Scientist: The target is a stress-response A/B barrel domain-containing protein from Ignavibacteria, possibly just one domain of it. The site spans helices and neighbouring strands, and the binder is a nanobody.

Target sequence: MYKILLMIKETANEEILNSLRDNVLIHLEKALDRKILLGTIDGAKLNDDPYNRVCEIEFSSKYEMDKLLASPEGKSFNRNLTSYFQHISIFFIDYGE

Starting nanobody: EVQLVESGGGLVQTGDSLRLSCAASGSVSGFFSIAWFRQAPGKQRELVARVFFGGSTDYADFAKVRFTISRDTAKQTVYLQMSSLRPEDTAVYYCAVYKNGGDYWGQGTQVTVSS

Predicted starting complex, target first:
Amino acid sequence: MYKILLMIKETANEEILNSLRDNVLIHLEKALDRKILLGTIDGAKLNDDPYNRVCEIEFSSKYEMDKLLASPEGKSFNRNLTSYFQHISIFFIDYGE
Amino acid sequence: EVQLVESGGGLVQTGDSLRLSCAASGSVSGFFSIAWFRQAPGKQRELVARVFFGGSTDYADFAKVRFTISRDTAKQTVYLQMSSLRPEDTAVYYCAVYKNGGDYWGQGTQVTVSS
Repeated sequence: MYKILLMIKETANEEILNSLRDNVLIHLEKALDRKILLGTIDGAKLNDDPYNRVCEIEFSSKYEMDKLLASPEGKSFNRNLTSYFQHISIFFIDYGE
Repeated sequence: EVQLVESGGGLVQTGDSLRLSCAASGSVSGFFSIAWFRQAPGKQRELVARVFFGGSTDYADFAKVRFTISRDTAKQTVYLQMSSLRPEDTAVYYCAVYKNGGDYWGQGTQVTVSS
């Protein structure tokens, strides 16, 4: 299992979050034919952690992720995501298997 | 911290080929994209080519046919192969890495294309 983890900073207000859904996540939703959920981090902030939301995109393997990101929708996702860099951190996570 | 060193620039003639190299030192794990930008005198810095973590690429229109970006992950090096060079390609070429926590830039390498 392989994941893209988007950690979304407190600096992303509702307008920015809606824009991220409509211009970035929609491309992966189309390519995967599934809904991508945006979670709110619940609980106390223990350190000066800048994140308050999280988005997870699951793939069966890194190969499947790489293949999808090379598609037209995947290229749009990558290109459009660059406009939100100040509001996000992105992680590529290999769970093995 | 990431340190980037560009090399391979120089003076060439119209129609020549040239390969630029960007060697990374320090921590480049967790990058999102690695890119070549260029800046001609009196002009704004512009994207030339970009490679994303998953291997997909993105090119400026002027570069789509004549330039190729590639990456050697074992050597932490990114290349820009330039062919059919023209005087308008004269610029300082910069390597940039975008990762969590910010972006990192090299000092640039000069490419000069004479007619």

Colleague: Numbering runs sequentially along each chain, without an antibody scheme. Every structure and outcome here is a computed prediction, not a measurement.

Scientist: Starting from that nanobody, do F52T, G54A and D58E together improve complementarity?

Colleague: No, predicted binding worsens sharply. In the starting CDR2, F52 rests on the target's N78, G54 grazes its D66, and D58 forms a salt bridge with its R79. The variant has no reliable docking, and no single swap can be blamed.

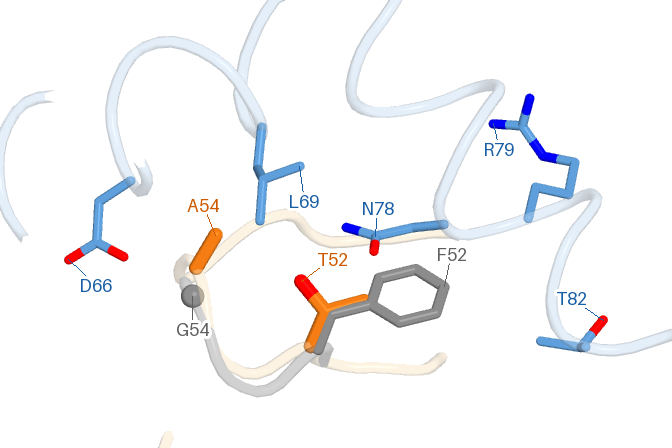
F52T and G54A overlaid on the earlier pose near target D66, N78 and R79, with old side chains gray, new ones orange and target residues blue. Each close-up shows one of several predicted models, with close polar atoms joined by dashes; the description keeps to bonds found in a majority of the models.

Scientist: Does F52S alone strengthen or weaken the complex?

Colleague: It weakens it greatly in the prediction, leaving no dependable pose. Serine probably cannot replace the broad ring that covers the target's N78.

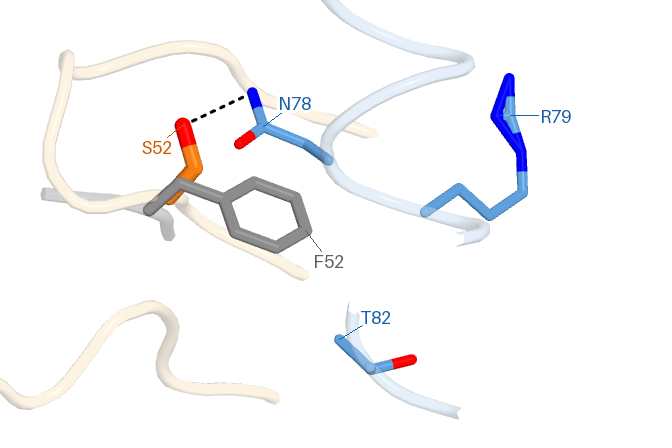
F52S beside target N78, R79 and T82.

Scientist: I only have budget for variants that improve binding. Does F53R qualify?

Colleague: It doesn't; predicted binding is flat. F53 lies against the target's K62, M65 and F92. Arginine keeps the latter two and hydrogen-bonds to target Y2, but brings positive charge near K62. Other contacts form while the binder's D58 salt bridge and N100 hydrogen bond disappear, so gains and losses may cancel.

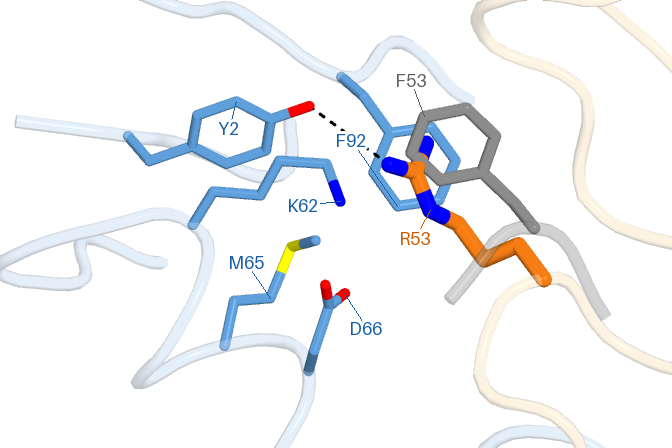
F53R among target Y2, K62, M65 and F92.

Scientist: Is the Y98W variant, in CDR3, stronger or weaker than the current lead?

Colleague: Neither; it is predicted to be about on par. Both rings lean on the target's F85, and the larger finds no new partner. The starting design remains the current lead.

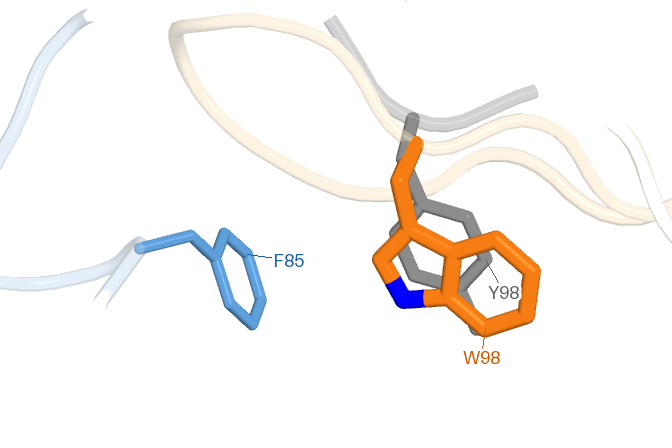
Y98W beside target F85.

Scientist: Is F32W with R50E and F53V worth synthesizing for tighter binding?

Colleague: No, it is expected to bind worse. F32, in CDR1, nestles among the target's N78, L81, T82, F85, I90 and F92. Tryptophan trades T82 for F77 and hydrogen-bonds to N78's backbone. Binder position 50 only brushes T82 with either charge, and valine keeps just F92 of F53's partners. Their effects can't be separated.

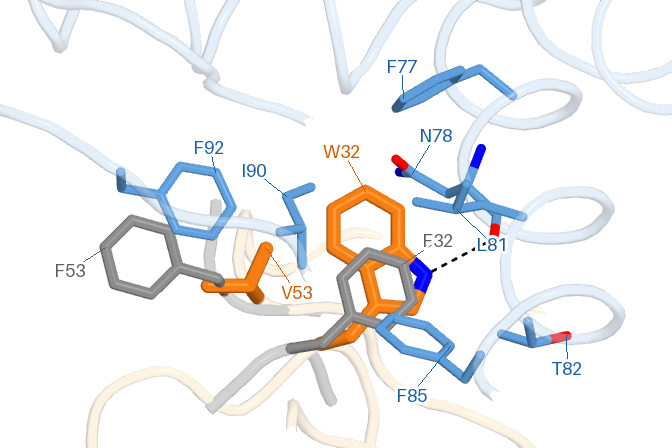
F32W and F53V with target F77, N78, L81, F85, I90 and F92.

Scientist: Is S33F an upgrade?

Colleague: Yes, a predicted upgrade. This CDR1 serine has no lasting contact, whereas phenylalanine reaches the target's T82 and F85, and the binder's F52 also meets T82. Covering more nonpolar surface probably helps. This becomes the current lead.

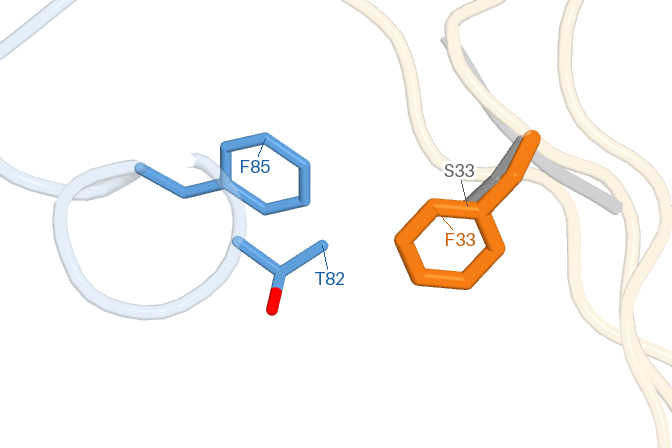
S33F beside target T82 and F85.

Scientist: Does F53G improve the fit?

Colleague: No, modelled binding falls steeply, with no convincing pose. Glycine leaves no side chain to cover the target's M65 and F92, and may also loosen CDR2.

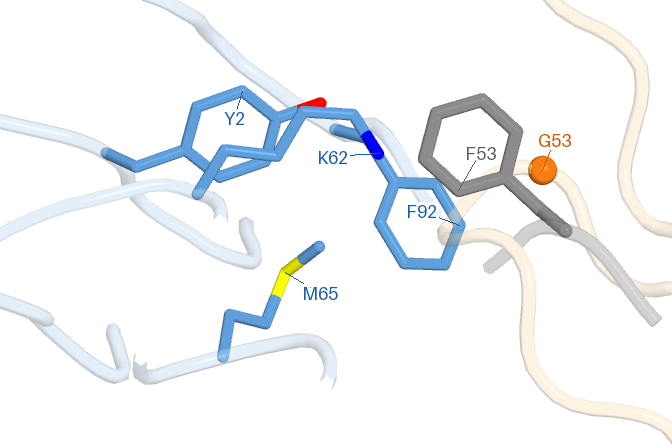
F53G near target K62, M65 and F92.

Scientist: Does F32M strengthen or weaken the complex?

Colleague: It weakens it, by prediction. Methionine retains the target's F85 and I90 but loses N78, L81 and F92. A slim, flexible chain seems to fill this largely hydrophobic patch less well than a ring.

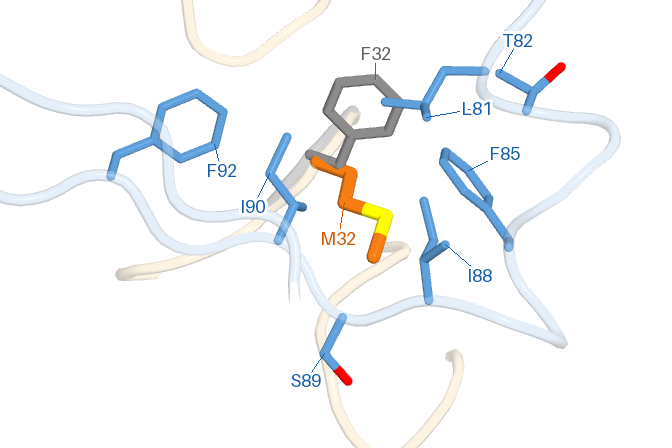
F32M among target L81, F85, I90 and F92.

Scientist: Does F53Q earn a place in my budget?

Colleague: It doesn't; computed binding drops a long way, and the docking becomes uncertain. An amide may suit the target's M65 and F92 poorly, whereas arginine's longer hydrocarbon stem could still lie against them.

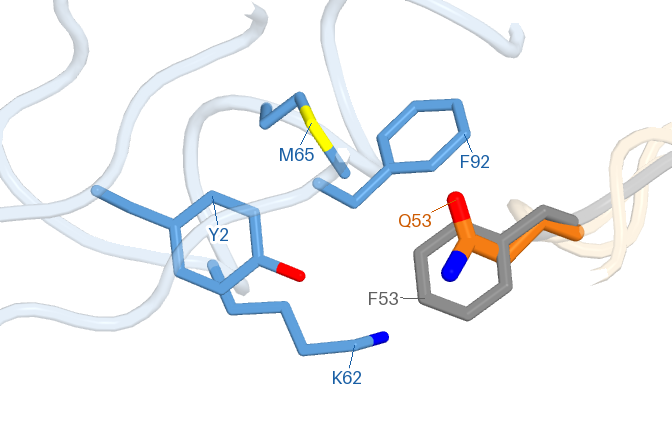
F53Q overlaid on the earlier pose near target K62, M65 and F92.

Scientist: Is a variant with F33N, K99R and D103Y stronger or weaker?

Colleague: Much weaker, the prediction says, with no trustworthy pose. It removes the binder ring lying on the target's T82 and F85, while K99 and D103 in CDR3 have no stable contacts to lose. That makes F33N a suspect, though it isn't isolated.

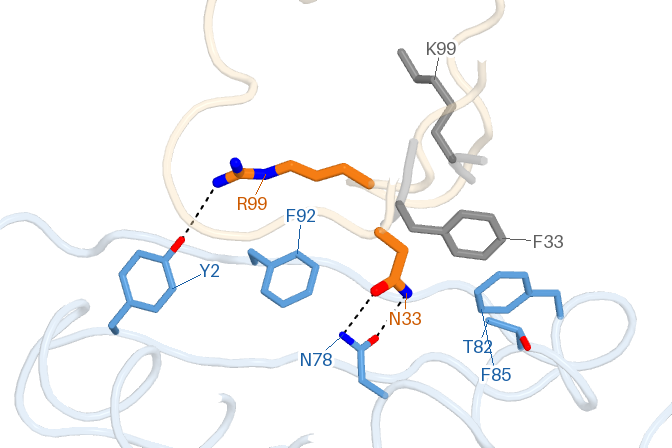
F33N and K99R with target T82, F85 and F92.

Scientist: Is F52A worth making?

Colleague: No, it is predicted to bind far worse and finds no settled position. F52 now spans the target's N78 and T82, probably too much surface for a methyl group.

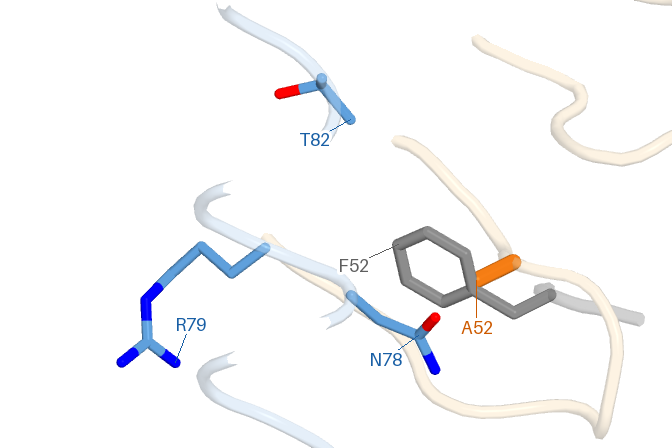
F52A near target N78, R79 and T82.

Scientist: Is F52H an upgrade?

Colleague: No, a large predicted downgrade, again without a reliable pose. Histidine is aromatic but smaller and more polar, so covering the target's N78 and T82 seems to take more than just any ring.

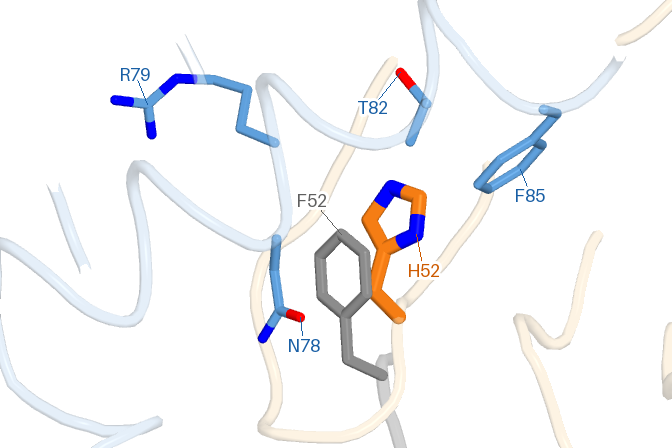
F52H near target N78, R79, T82 and F85.

Scientist: Does S56L, in CDR2, improve complementarity?

Colleague: No, predicted binding worsens greatly, and no clear pose emerges. The serine sits against the target's K75. Leucine may be too bulky or greasy there, but the contacts don't settle it.

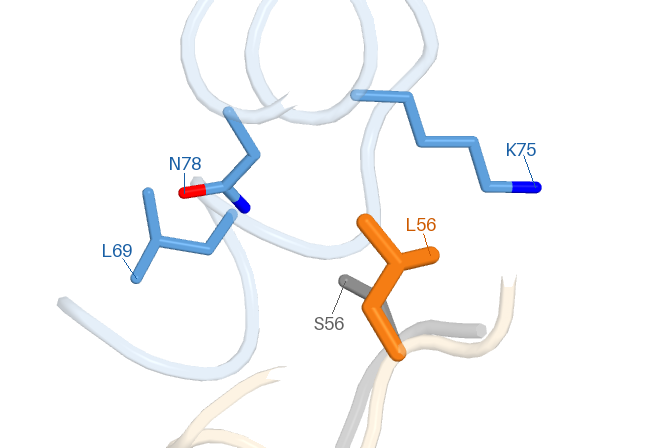
S56L near target L69, K75 and N78.

Scientist: Does Y98R strengthen or weaken the complex?

Colleague: It strengthens it in the model. Arginine still lies on the target's F85 and adds a hydrogen bond to T82's backbone, although the binder's F33 slips off F85. Combining packing with a far-reaching hydrogen-bond donor may achieve what tyrosine and tryptophan don't. The current lead now carries F33 and R98.

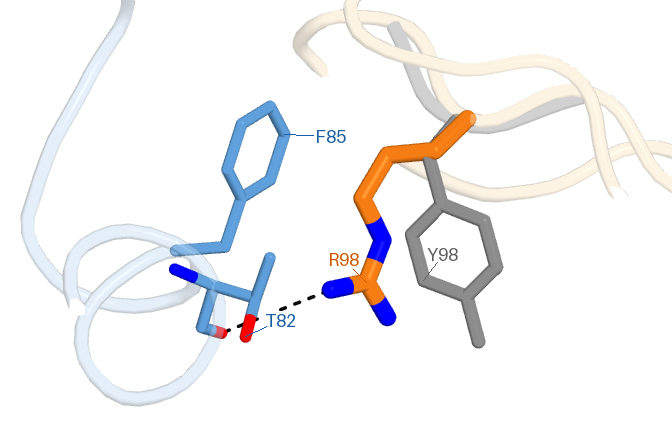
Y98R beside target T82 and F85.

Scientist: Does N100G, in CDR3, qualify for my budget?

Colleague: It doesn't; predicted binding goes down sharply. Asparagine touches the target's S89 and hydrogen-bonds to I90's backbone. Glycine bonds to I90 through its own backbone but loses S89, and the binder's R98 loses its bond to T82. The binder's F33 and R50 gain packing, so the contacts only partly explain so large a fall.

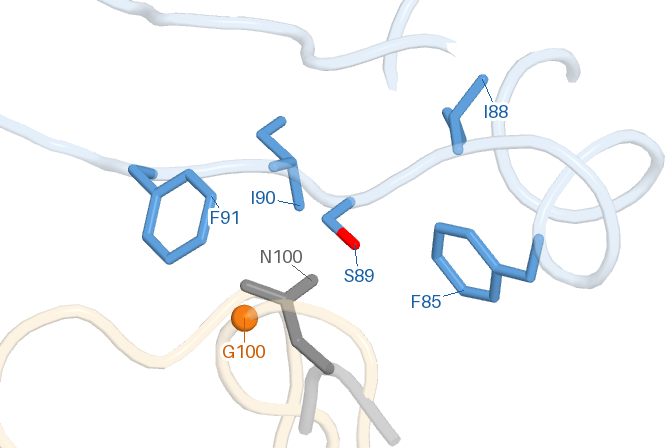
N100G beside target I88, S89 and I90.

Scientist: Is F33I stronger or weaker than the current lead?

Colleague: Far weaker by prediction, with no dependable docking. Losing the ring's contact with the target's T82 can't be the whole story, since serine docks without it. Isoleucine's branched shape may fit badly here.

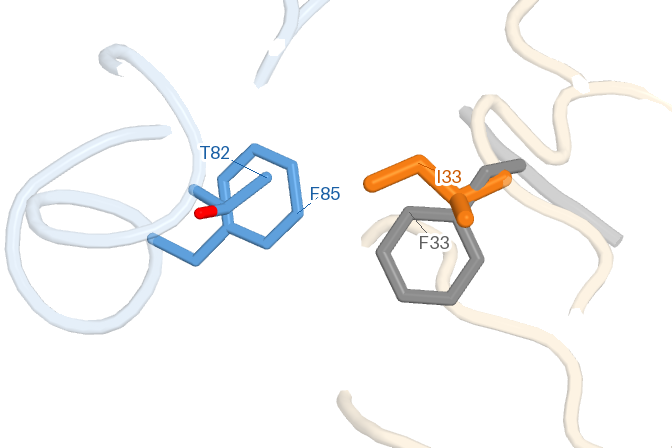
F33I near target T82 and F85.

Scientist: Is R50Y with F53V and N100G worth synthesizing?

Colleague: Yes, likely worth it; predicted binding improves. In CDR2, tyrosine settles on the target's T82, which arginine only skims. V53 gives up target K62 and M65, keeps F92, reaches L69 and hydrogen-bonds to N78 through its backbone. G100 pairs with the target's I90 backbone, and R98 shifts its bond from T82 to I88's backbone.

F53V and N100G each appear in earlier losing variants, so their effects may depend on context, and no single swap gets the credit. All three join the current lead.

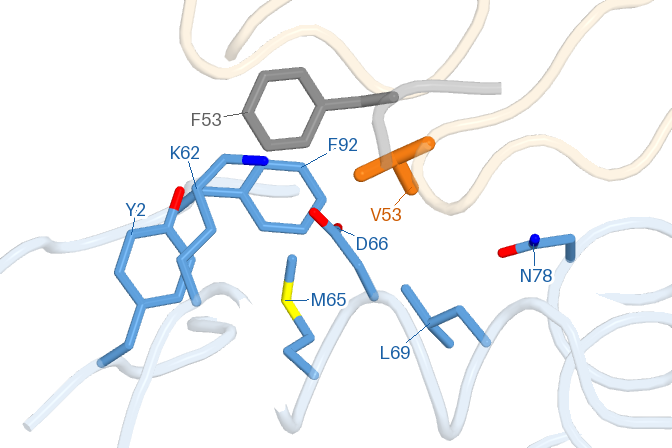
F53V among target M65, L69, N78 and F92.

Scientist: Is Y50S an upgrade?

Colleague: No, a predicted downgrade. Serine loses hold of the target's T82, the binder's S56 loses a hydrogen bond to target N78, and D58 stops packing against target R79. The tyrosine may steady its CDR2 neighbours as well as making its own contact.

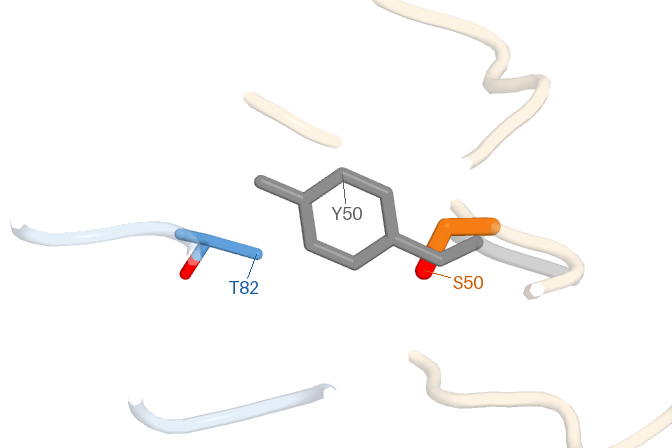
Y50S near target T82.

Scientist: Does G30N, in CDR1, improve the fit?

Colleague: No, computed binding worsens. Glycine only grazes the target's F92, while asparagine presses against it and hydrogen-bonds to target Y2. Those gains don't explain the decline; perhaps the loop needs glycine's backbone freedom.

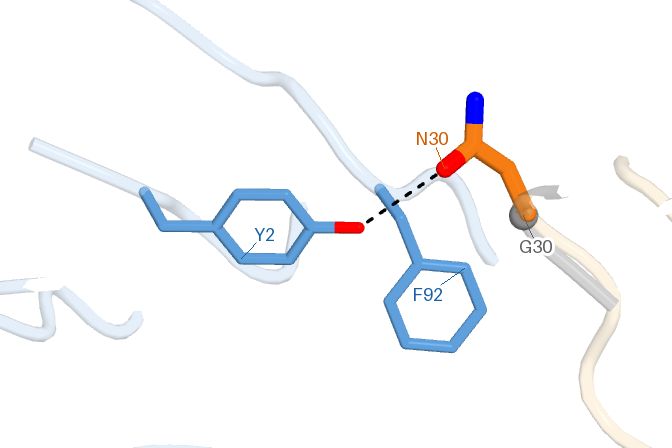
G30N beside target Y2 and F92.

Scientist: Which design comes out best overall?

Colleague: The one carrying S33F, R50Y, F53V, Y98R and N100G. It is predicted to bind far better than the start, with a confidently modelled interface.

Final sequence: EVQLVESGGGLVQTGDSLRLSCAASGSVSGFFFIAWFRQAPGKQRELVAYVFVGGSTDYADFAKVRFTISRDTAKQTVYLQMSSLRPEDTAVYYCAVRKGGGDYWGQGTQVTVSS

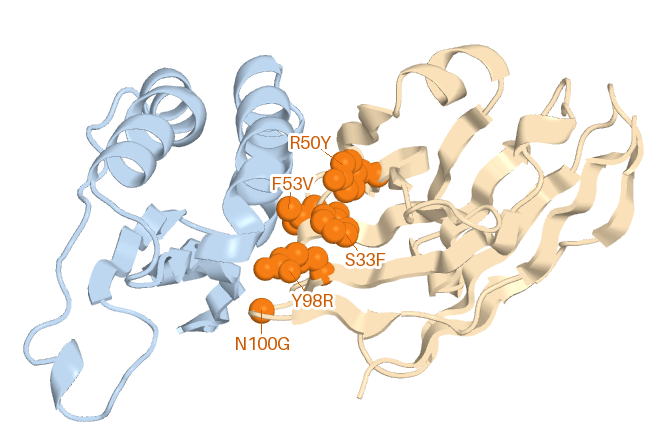
The final complex, with the target pale blue, the binder pale orange and side chains that differ from the start as orange spheres.

Scientist: What does this target want from a binder?

Colleague: The predictions favor a cluster of aromatic rings: binder F32 on the target's hydrophobic L81, F85, I90 and F92, with F33 on F85, Y50 on T82, and F52 across N78 and T82. Binder position 53 seems to need hydrocarbon against F92, with valine serving in the final combination.

Around that core, they favor polar contacts: the binder's small S56 bonding to target N78, D58 pairing with R79, and R98 reaching the backbone of F85 and I88. The binder's G100 pairs with the I90 backbone, but is favored only alongside Y50 and V53.

They argue against small or polar replacements for the binder's F52, methionine at 32, isoleucine at 33, serine at 50, glycine or glutamine at 53, leucine at 56 and asparagine at 30. An added hydrogen bond alone does not ensure better predicted binding.